# Swaps in a nanobody against a bacterial nucleotidyltransferase domain protein

The target is a bacterial nucleotidyltransferase domain-containing protein. Its site brings together an N-terminal helix, a short helical turn and the C-terminal stretch of the chain.

Target sequence: MAADLKTISETIKNYANDVRHVMPVDKVILFGSYAKGTATEQSDIDICFFLQSFLGKRRVDILYELLELTHKYKGVYFEPTVFPTEEIERGNPFVQEILRTGIEL

Starting nanobody: QVKLEESGGGSVQTGGSLRLTCAASGRTSSLNLMGWFRQAPGKEREFVSGIAIALGITGYADSVKGRFTISRDNAKNTVDLQMNSLKPEDTAIYYCAASSEGGNYMLEDRFDYWGQGTQVTVSS

Co-folded model of the target and the binder:
């Protein structure tokens, strides 16, 4: 392991907090291999943000901002994704899988 | 292959504290999730608190945030629930749960192993 799991956990929480300070986040879900306990040194950190509002921005612009916030975290590779909070109730299969298998932060 | 035993339940007055302990035995090295659920009379069992073991991430139901603390002792294979500022609404049977798979500890169907439960009663 290139970094210990305690350090990775702190990094994940810090990134989520950075995003909470600049966007109207309702929910943050860690998913994928880190949530399942199967991550390796080469695994990306999959993290999903649910926003109350995109504040008139396009989804791709929000994704760009999420990625820009990852640059200060060295030694890890975040894979952020984002949905409006209302998507939770719409039956989107990808969102439902994230909610079923992920860990809320 | 994993057995869970709860202890520490009992009766306490409003505002009091209790500490529940869940001891895991058997093939405990494969556990990835542990948590606490509770069931009050006439109600459905509900999530209280959980821990994703590998990352040490903990979570709490809104009704207990700030009052309850989950912790794990790797050496003893125990998970504790420290319950402070107890209210009559906390009266329930508390169950320890565990899973060898990671994931969402808020969902009952993610858990393979369950204890028999311990009664917590909070009087007015």
């Amino acid at each position: 392991m290139a970094a210990d799991l305690k350090t990775i956990s702190e990094t994940i929480k810090n990134y989520a907090n950075d995003v909470r300070h600049v966007m109207p986040v309702d929910k943050v879900i860690l998913f994928g291999s880190y949530a399942k306990g199967t991550a390796t040194e080469q695994s990306d950190i999959d993290i999903c943000f649910f926003l109350q509002s995109f504040l008139g921005k396009r989804r791709v612009d929000i994704l760009y901002e999420l990625l820009e916030l990852t640059h200060k975290y060295k030694g890890v590779y975040f894979e952020p994704t984002v949905f409006p909070t209302e998507e939770i109730e719409r039956g989107n299969p990808f969102v439902q899988e994230i909610l079923r298998t992920g860990i809320e932060l | 292959q994993v057995k869970l035993e709860e202890s520490g339940g009992g009766s306490v007055q409003t505002g009091g504290s209790l500490r529940l302990t869940c001891a895991a035995s058997g093939r405990t090295s494969s556990l990835n999730l542990m948590g606490w659920f509770r069931q009050a009379p006439g109600k459905e069992r509900e999530f209280v608190s959980g821990i994703a073991i590998a990352l040490g991430i903990t979570g709490y139901a809104d009704s207990v945030k700030g009052r309850f603390t989950i912790s794990r002792d790797n050496a003893k294979n125990t998970v504790d629930l420290q319950m402070n500022s107890l209210k009559p609404e906390d009266t329930a049977i508390y169950y320890c749960a565990a899973s060898s798979e990671g994931g969402n500890y808020m969902l009952e169907d993610r858990f393979d192993y369950w204890g028999q439960g311990t009664q917590v009663t909070v009087s007015s």

Numbering runs sequentially along each chain and follows no antibody scheme. All structures and effects on binding are computed estimates that have not been checked by experiment.

At the start, the binder's CDR2 lays L55 against target S9 and Y34, and I57 against target I103 and L105. In CDR3, binder G102, G103 and N104 hydrogen-bond to the target's backbone. Binder Y105 rests on target I103, while binder L107 and R110 lie by target R100. Each design is compared with the template, meaning the best design so far.

## Design 1: L55T, R110M

With L55T in CDR2 and R110M in CDR3, the design ranks far worse. Threonine keeps the backbone hydrogen bond to target S9 but loses leucine's packing on S9 and Y34. Methionine removes a positive charge near target R100 and only grazes it. Lost packing is a plausible cost, though the swaps are not separated.

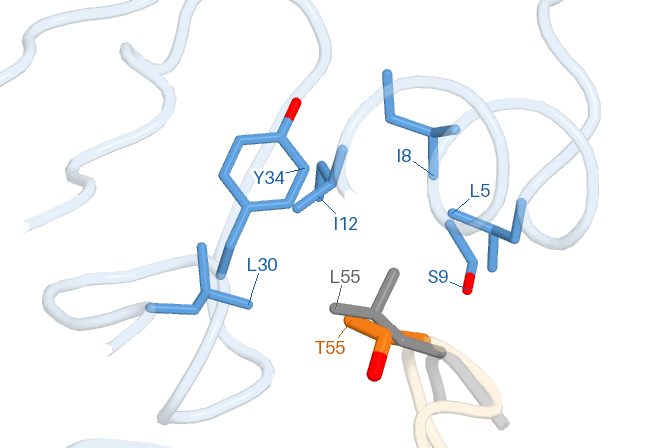
L55T, with the old side chain in gray, the new in orange, and target residues including S9 and Y34 in blue. Here and below, any dashes link polar atoms that lie close in one sampled model; a bond that most other predictions lack is treated as absent in the text.

## Design 2: G103F, Y105F, R110S

The CDR3 swaps G103F, Y105F and R110S are predicted to impair binding severely. In the template, G103 bonds backbone to backbone with target A35, Y105 meets target I103, and R110 sits near target R100. The variant has no reliable placement. A ring may not fit where glycine approaches the target so closely.

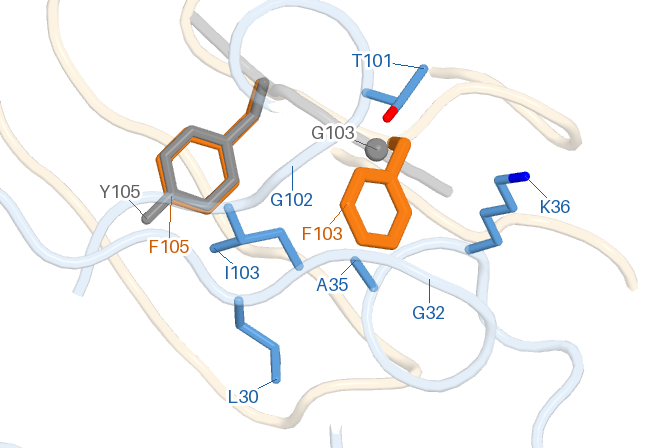
G103F and Y105F laid onto the template's pose, near target A35, K36 and I103.

## Design 3: L55F, L107Y

L55F and L107Y make the modelled interaction much weaker. Aromatic rings replace the leucines that lie against target S9 and Y34 and against target R100, respectively. The pose becomes uncertain, so excess bulk is only a guess at the cause.

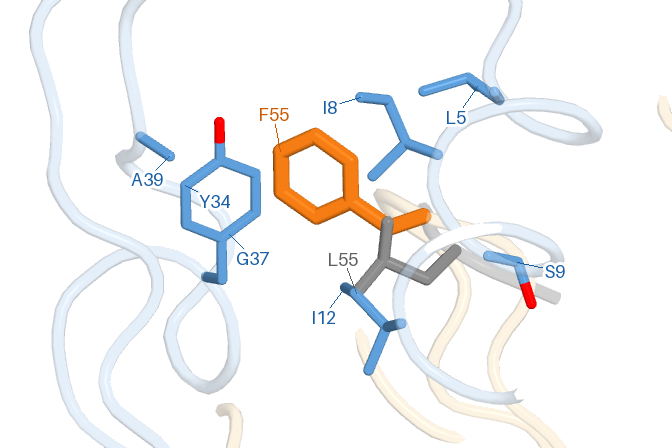
L55F beside target L5, S9 and Y34.

## Design 4: A54L, M106R

A54L in CDR2 and M106R in CDR3 are predicted to improve binding. Alanine hardly reaches target L5, whereas leucine packs against both L5 and G37. Methionine has no stable partner, whereas arginine forms a salt bridge with target E104. Both the added nonpolar contact and the charge pairing could contribute. This design becomes the template.

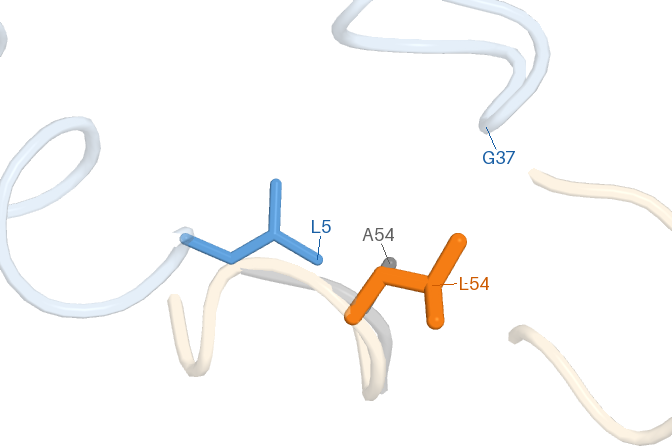
A54L with target L5 and G37.

## Design 5: N104Y, R110N

The design carrying N104Y and R110N ranks far below the template. Binder N104 hydrogen-bonds to the backbone of target L99 and rests on target T101, a fit that tyrosine is unlikely to copy. R110N removes the like charge near target R100, but without a dependable pose its effect cannot be read.

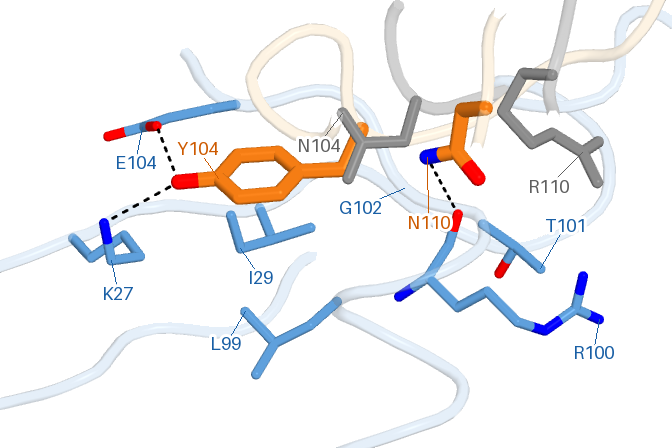
N104Y and R110N near target L99, R100 and T101.

## Design 6: G103H, L107M

With G103H and L107M, the nanobody is predicted to bind much worse. The template uses these positions for the backbone bond to target A35 and for packing on target R100, and the variant finds no convincing placement. As in design 2, a side chain at binder position 103 may crowd the backbone contact.

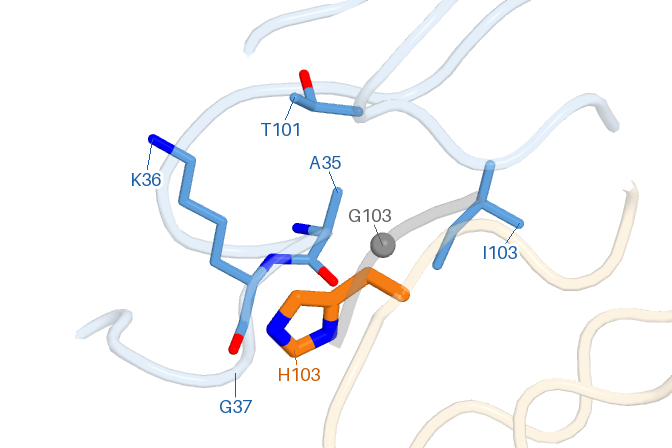
G103H among target A35, K36 and I103.

## Design 7: L55Y, G103T, N104D

Combining L55Y, G103T and N104D weakens the modelled interaction sharply. The swaps alter the leucine on target L5, S9 and Y34, the glycine bonded to target A35, and the asparagine bonded to target L99. No trustworthy pose results. Aspartate lacks asparagine's hydrogen-bond donor, which is one of several possible causes.

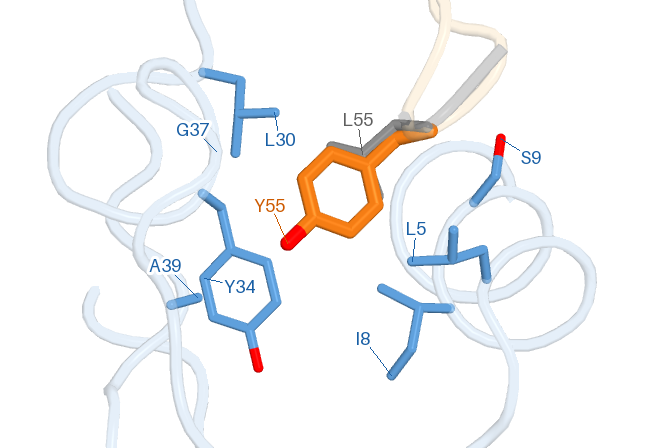
L55Y with target L5, S9 and Y34.

## Design 8: Y105V, R110L

Y105V paired with R110L ranks far worse. Valine shortens the side chain that covers target I103, and leucine removes the charge beside target R100. The new contacts cannot be assigned with confidence. Every design so far that replaces binder R110 has fared badly, but each also carries another interface swap.

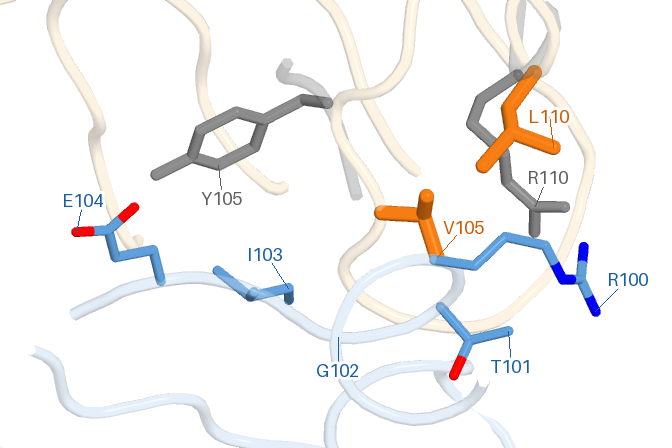
Y105V and R110L superimposed on the template's pose, with target R100, T101 and I103.

## Design 9: L33I, L54V, Y105F

L33I, L54V and Y105F leave predicted binding about the same. Binder position 33, in CDR1, makes no lasting contact either way. V54 keeps target L5 but loses G37, and F105 only brushes target I103. Binder A52 gains packing on I103, while binder G102 loses its backbone bond to target K36. These shifts may offset one another, and the template stays.

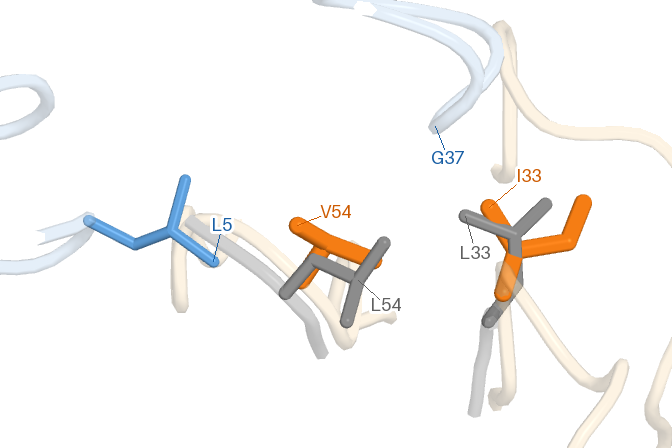
L54V and L33I, with target L5 and G37.

## Design 10: L55Y, G103N

L55Y and G103N are predicted to impair binding heavily. The packing on target L5, S9 and Y34 and the backbone bond to target A35 give way to an unresolved pose. Binder N104 is intact this time, so a result like design 7's does not require N104D.

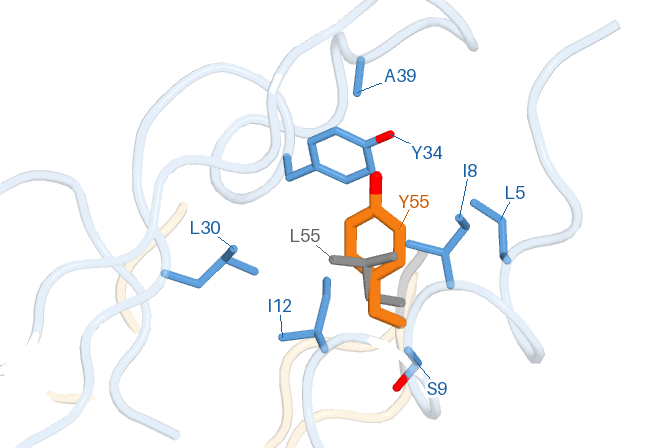
L55Y near target S9, I12 and Y34.

## Design 11: A52G, L54M, L107G

After A52G, L54M and L107G, the modelled interaction is much weaker. In the template, A52 skims target I103, L54 meets target L5 and G37, and L107 lies on target R100. The variant cannot be placed reliably. The glycines remove packing surface and may also loosen both loops.

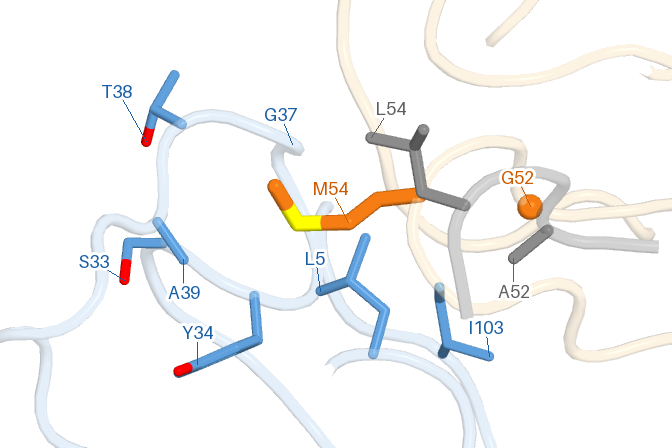
L54M and A52G with target L5, G37 and I103.

## Design 12: S99G, S100D

The CDR3 pair S99G and S100D ranks far worse. Neither binder serine holds a steady contact, and the variant's pose is uncertain, so contacts do not explain the result. An effect on loop shape is possible.

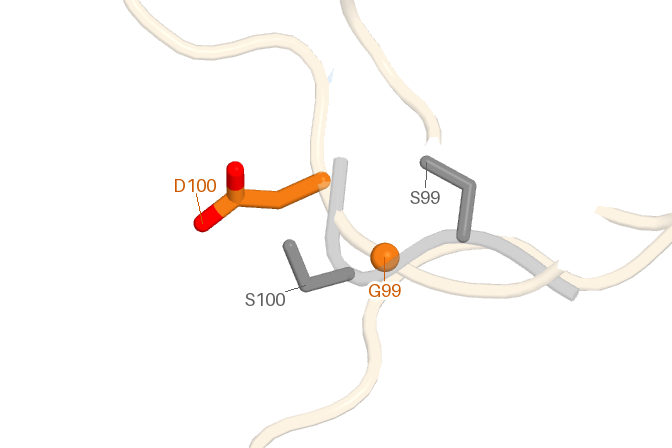
S100D and S99G, with no target residue close enough to draw.

## Design 13: G56E, S100D, F111L

With G56E, S100D and F111L, the nanobody is predicted to bind better. In CDR2, G56 scarcely meets target K13, whereas E56 makes a backbone hydrogen bond to it. The opposite charges may help, though no salt bridge is modelled. Binder positions 100 and 111 lack stable target contacts before and after.

All three swaps enter the template. S100D is tolerated here, which casts suspicion on S99G, or on the combination, in design 12.

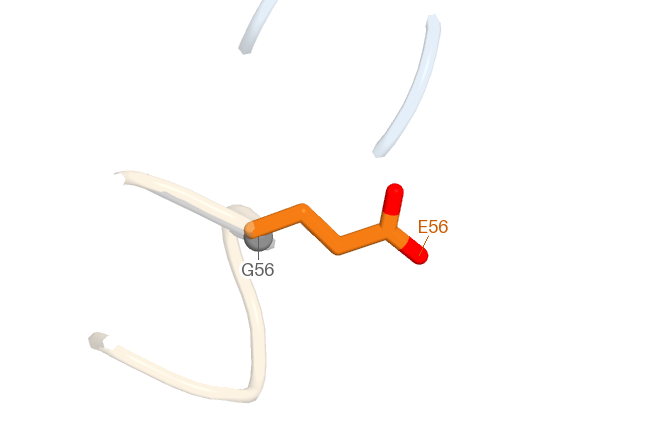
G56E, with no target residue near enough to appear in the view.

## Design 14: L54I, I57V

L54I and I57V in CDR2 make the modelled interaction far weaker. I54 retains target L5 but loses G37, while V57 still reaches target I103 and L105. The unchanged binder L55 also loses its packing on target L5 and S9. Losing G37 is tolerated in design 9, so the disturbance to L55 may matter more. Even conservative swaps can unsettle a neighbour.

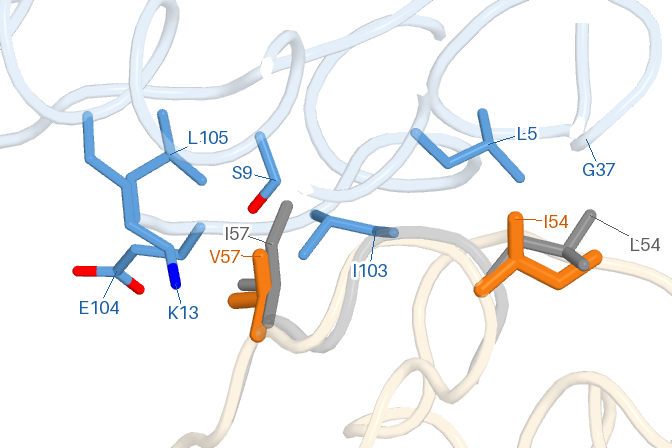
I57V and L54I with target L5, G37, I103 and L105.

## Design 15: L54Y, N104K

L54Y together with N104K ranks far worse. Tyrosine replaces the leucine on target L5 and G37, and lysine replaces the amide bonded to the backbone of target L99. No credible pose emerges. Either the broad ring or the long charged chain could be a poor fit.

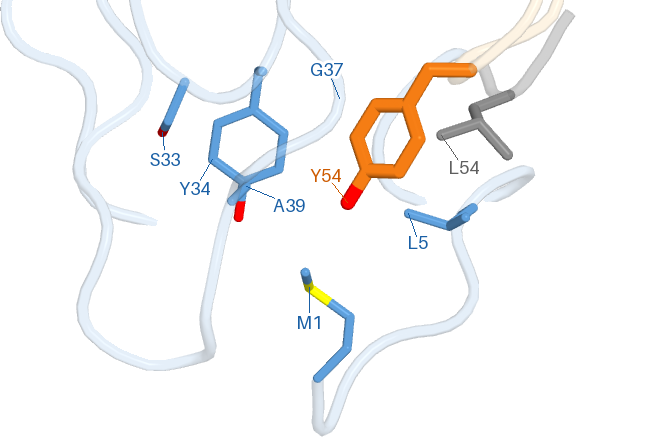
L54Y near target L5, Y34 and G37.

## Design 16: A52L, R106Q

A52L and R106Q are predicted to impair binding. Leucine turns a glancing contact with target I103 into packing, but neutral glutamine loses the salt bridge and hardly touches target E104. The lost charge pair may outweigh the added packing.

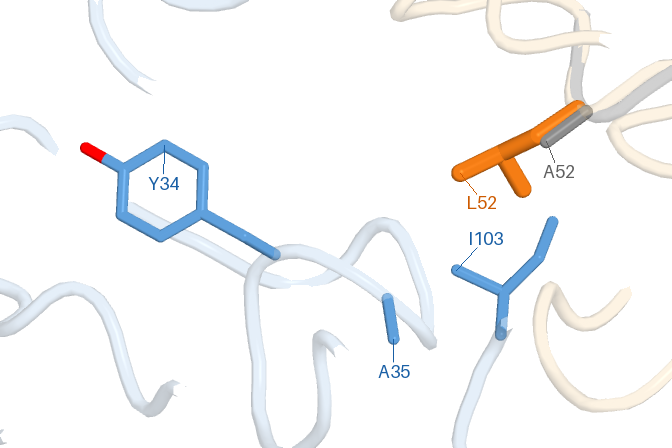
A52L beside target Y34, A35 and I103.

## Design 17: N32L, Y105F

With N32L in CDR1 and Y105F in CDR3, the modelled interaction gets stronger. Binder N32 grazes target K36, and L32 lightly touches both K36 and G37. Phenylalanine packs on target I103 as tyrosine does, suggesting that the hydroxyl is dispensable. The contacts change too little to explain the gain. Both swaps join the template.

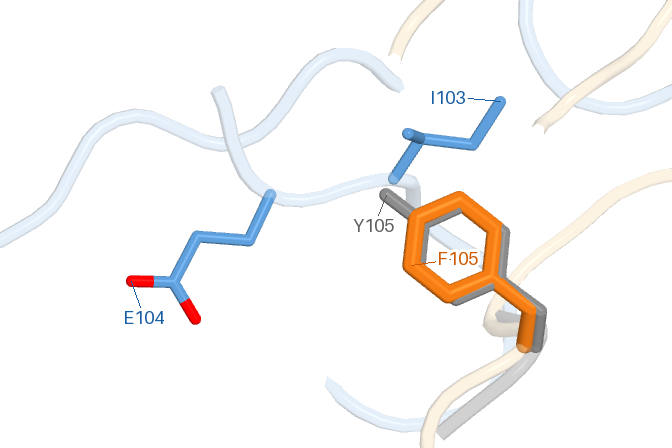
Y105F with target I103 and E104.

## Design 18: L54A, F105Y, R106M

Restoring starting residues through L54A, F105Y and R106M gives a design that ranks far worse. Alanine loses target G37 and most of its contact with L5, and methionine gives up the salt bridge to target E104. Tyrosine still covers target I103. Binder N104 loses a backbone bond to target T101, and a new salt bridge from binder D109 to target R100 does not compensate. The result is consistent with design 4.

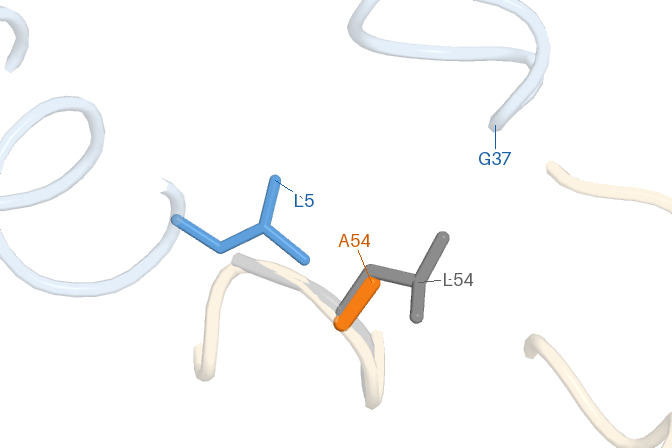
L54A next to target L5 and G37.

## Design 19: F105L, R106K

With F105L and R106K, the nanobody is predicted to bind much worse. Lysine preserves the salt bridge to target E104, but leucine loses the ring's contact with target I103. The backbone bonds from binder G102 to target K36 and from binder N104 to target T101 also disappear. The ring may help seat CDR3, although a cost from lysine cannot be excluded.

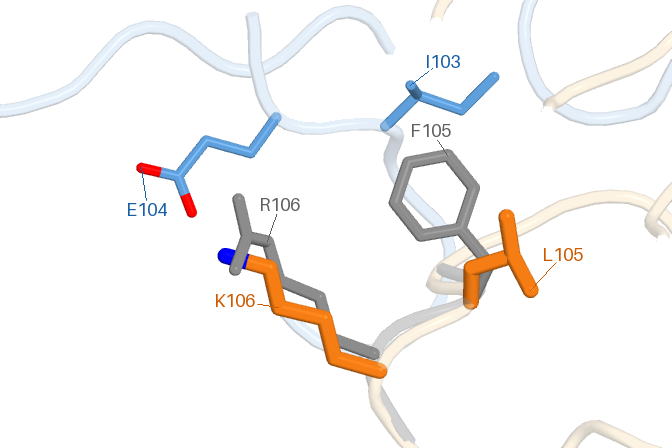
R106K and F105L with target I103 and E104.

## The final design

Design 17 is the best overall. It carries N32L, A54L, G56E, S100D, Y105F, M106R and F111L, ranks far better than the start, and has a confidently predicted interface.

Final sequence: QVKLEESGGGSVQTGGSLRLTCAASGRTSSLLLMGWFRQAPGKEREFVSGIAILLEITGYADSVKGRFTISRDNAKNTVDLQMNSLKPEDTAIYYCAASDEGGNFRLEDRLDYWGQGTQVTVSS

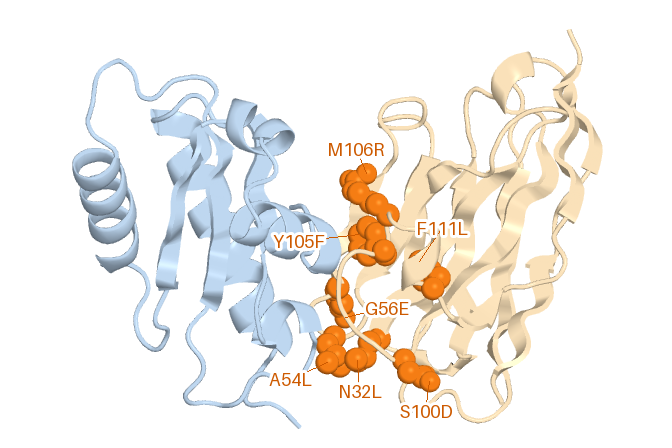
The whole final complex, with the target in pale blue, the binder in pale orange and the side chains that differ from the start as orange spheres.

## What this target wants from a binder

Because every design combines swaps, preferences at single positions are inferences. In CDR2, the predictions favor aliphatic side chains with enough reach: L54 on target L5 and G37, L55 on target L5, S9 and Y34, and I57 on target I103 and L105. Binder A52 also packs on I103, and binder E56 adds a backbone bond to target K13.

In CDR3, they favor glycines at 102 and 103 against the backbone of target K36 and A35, and asparagine at 104 bonded to the backbone of target L99, T101 and G102. Further along the loop, they favor an aromatic ring at 105 over target I103, arginine at 106 opposite target E104, and leucine at 107 on target R100. Binder R110 packs on target T101 in the final model and is tolerated despite the like charge nearby.

The predictions argue against designs that put a side chain at binder position 103, replace N104, add rings at 54 or 55, shrink 105 to an aliphatic residue, or remove the positive charge at 106. They favor adding packing and charge pairing around the interface while keeping its backbone hydrogen bonds intact.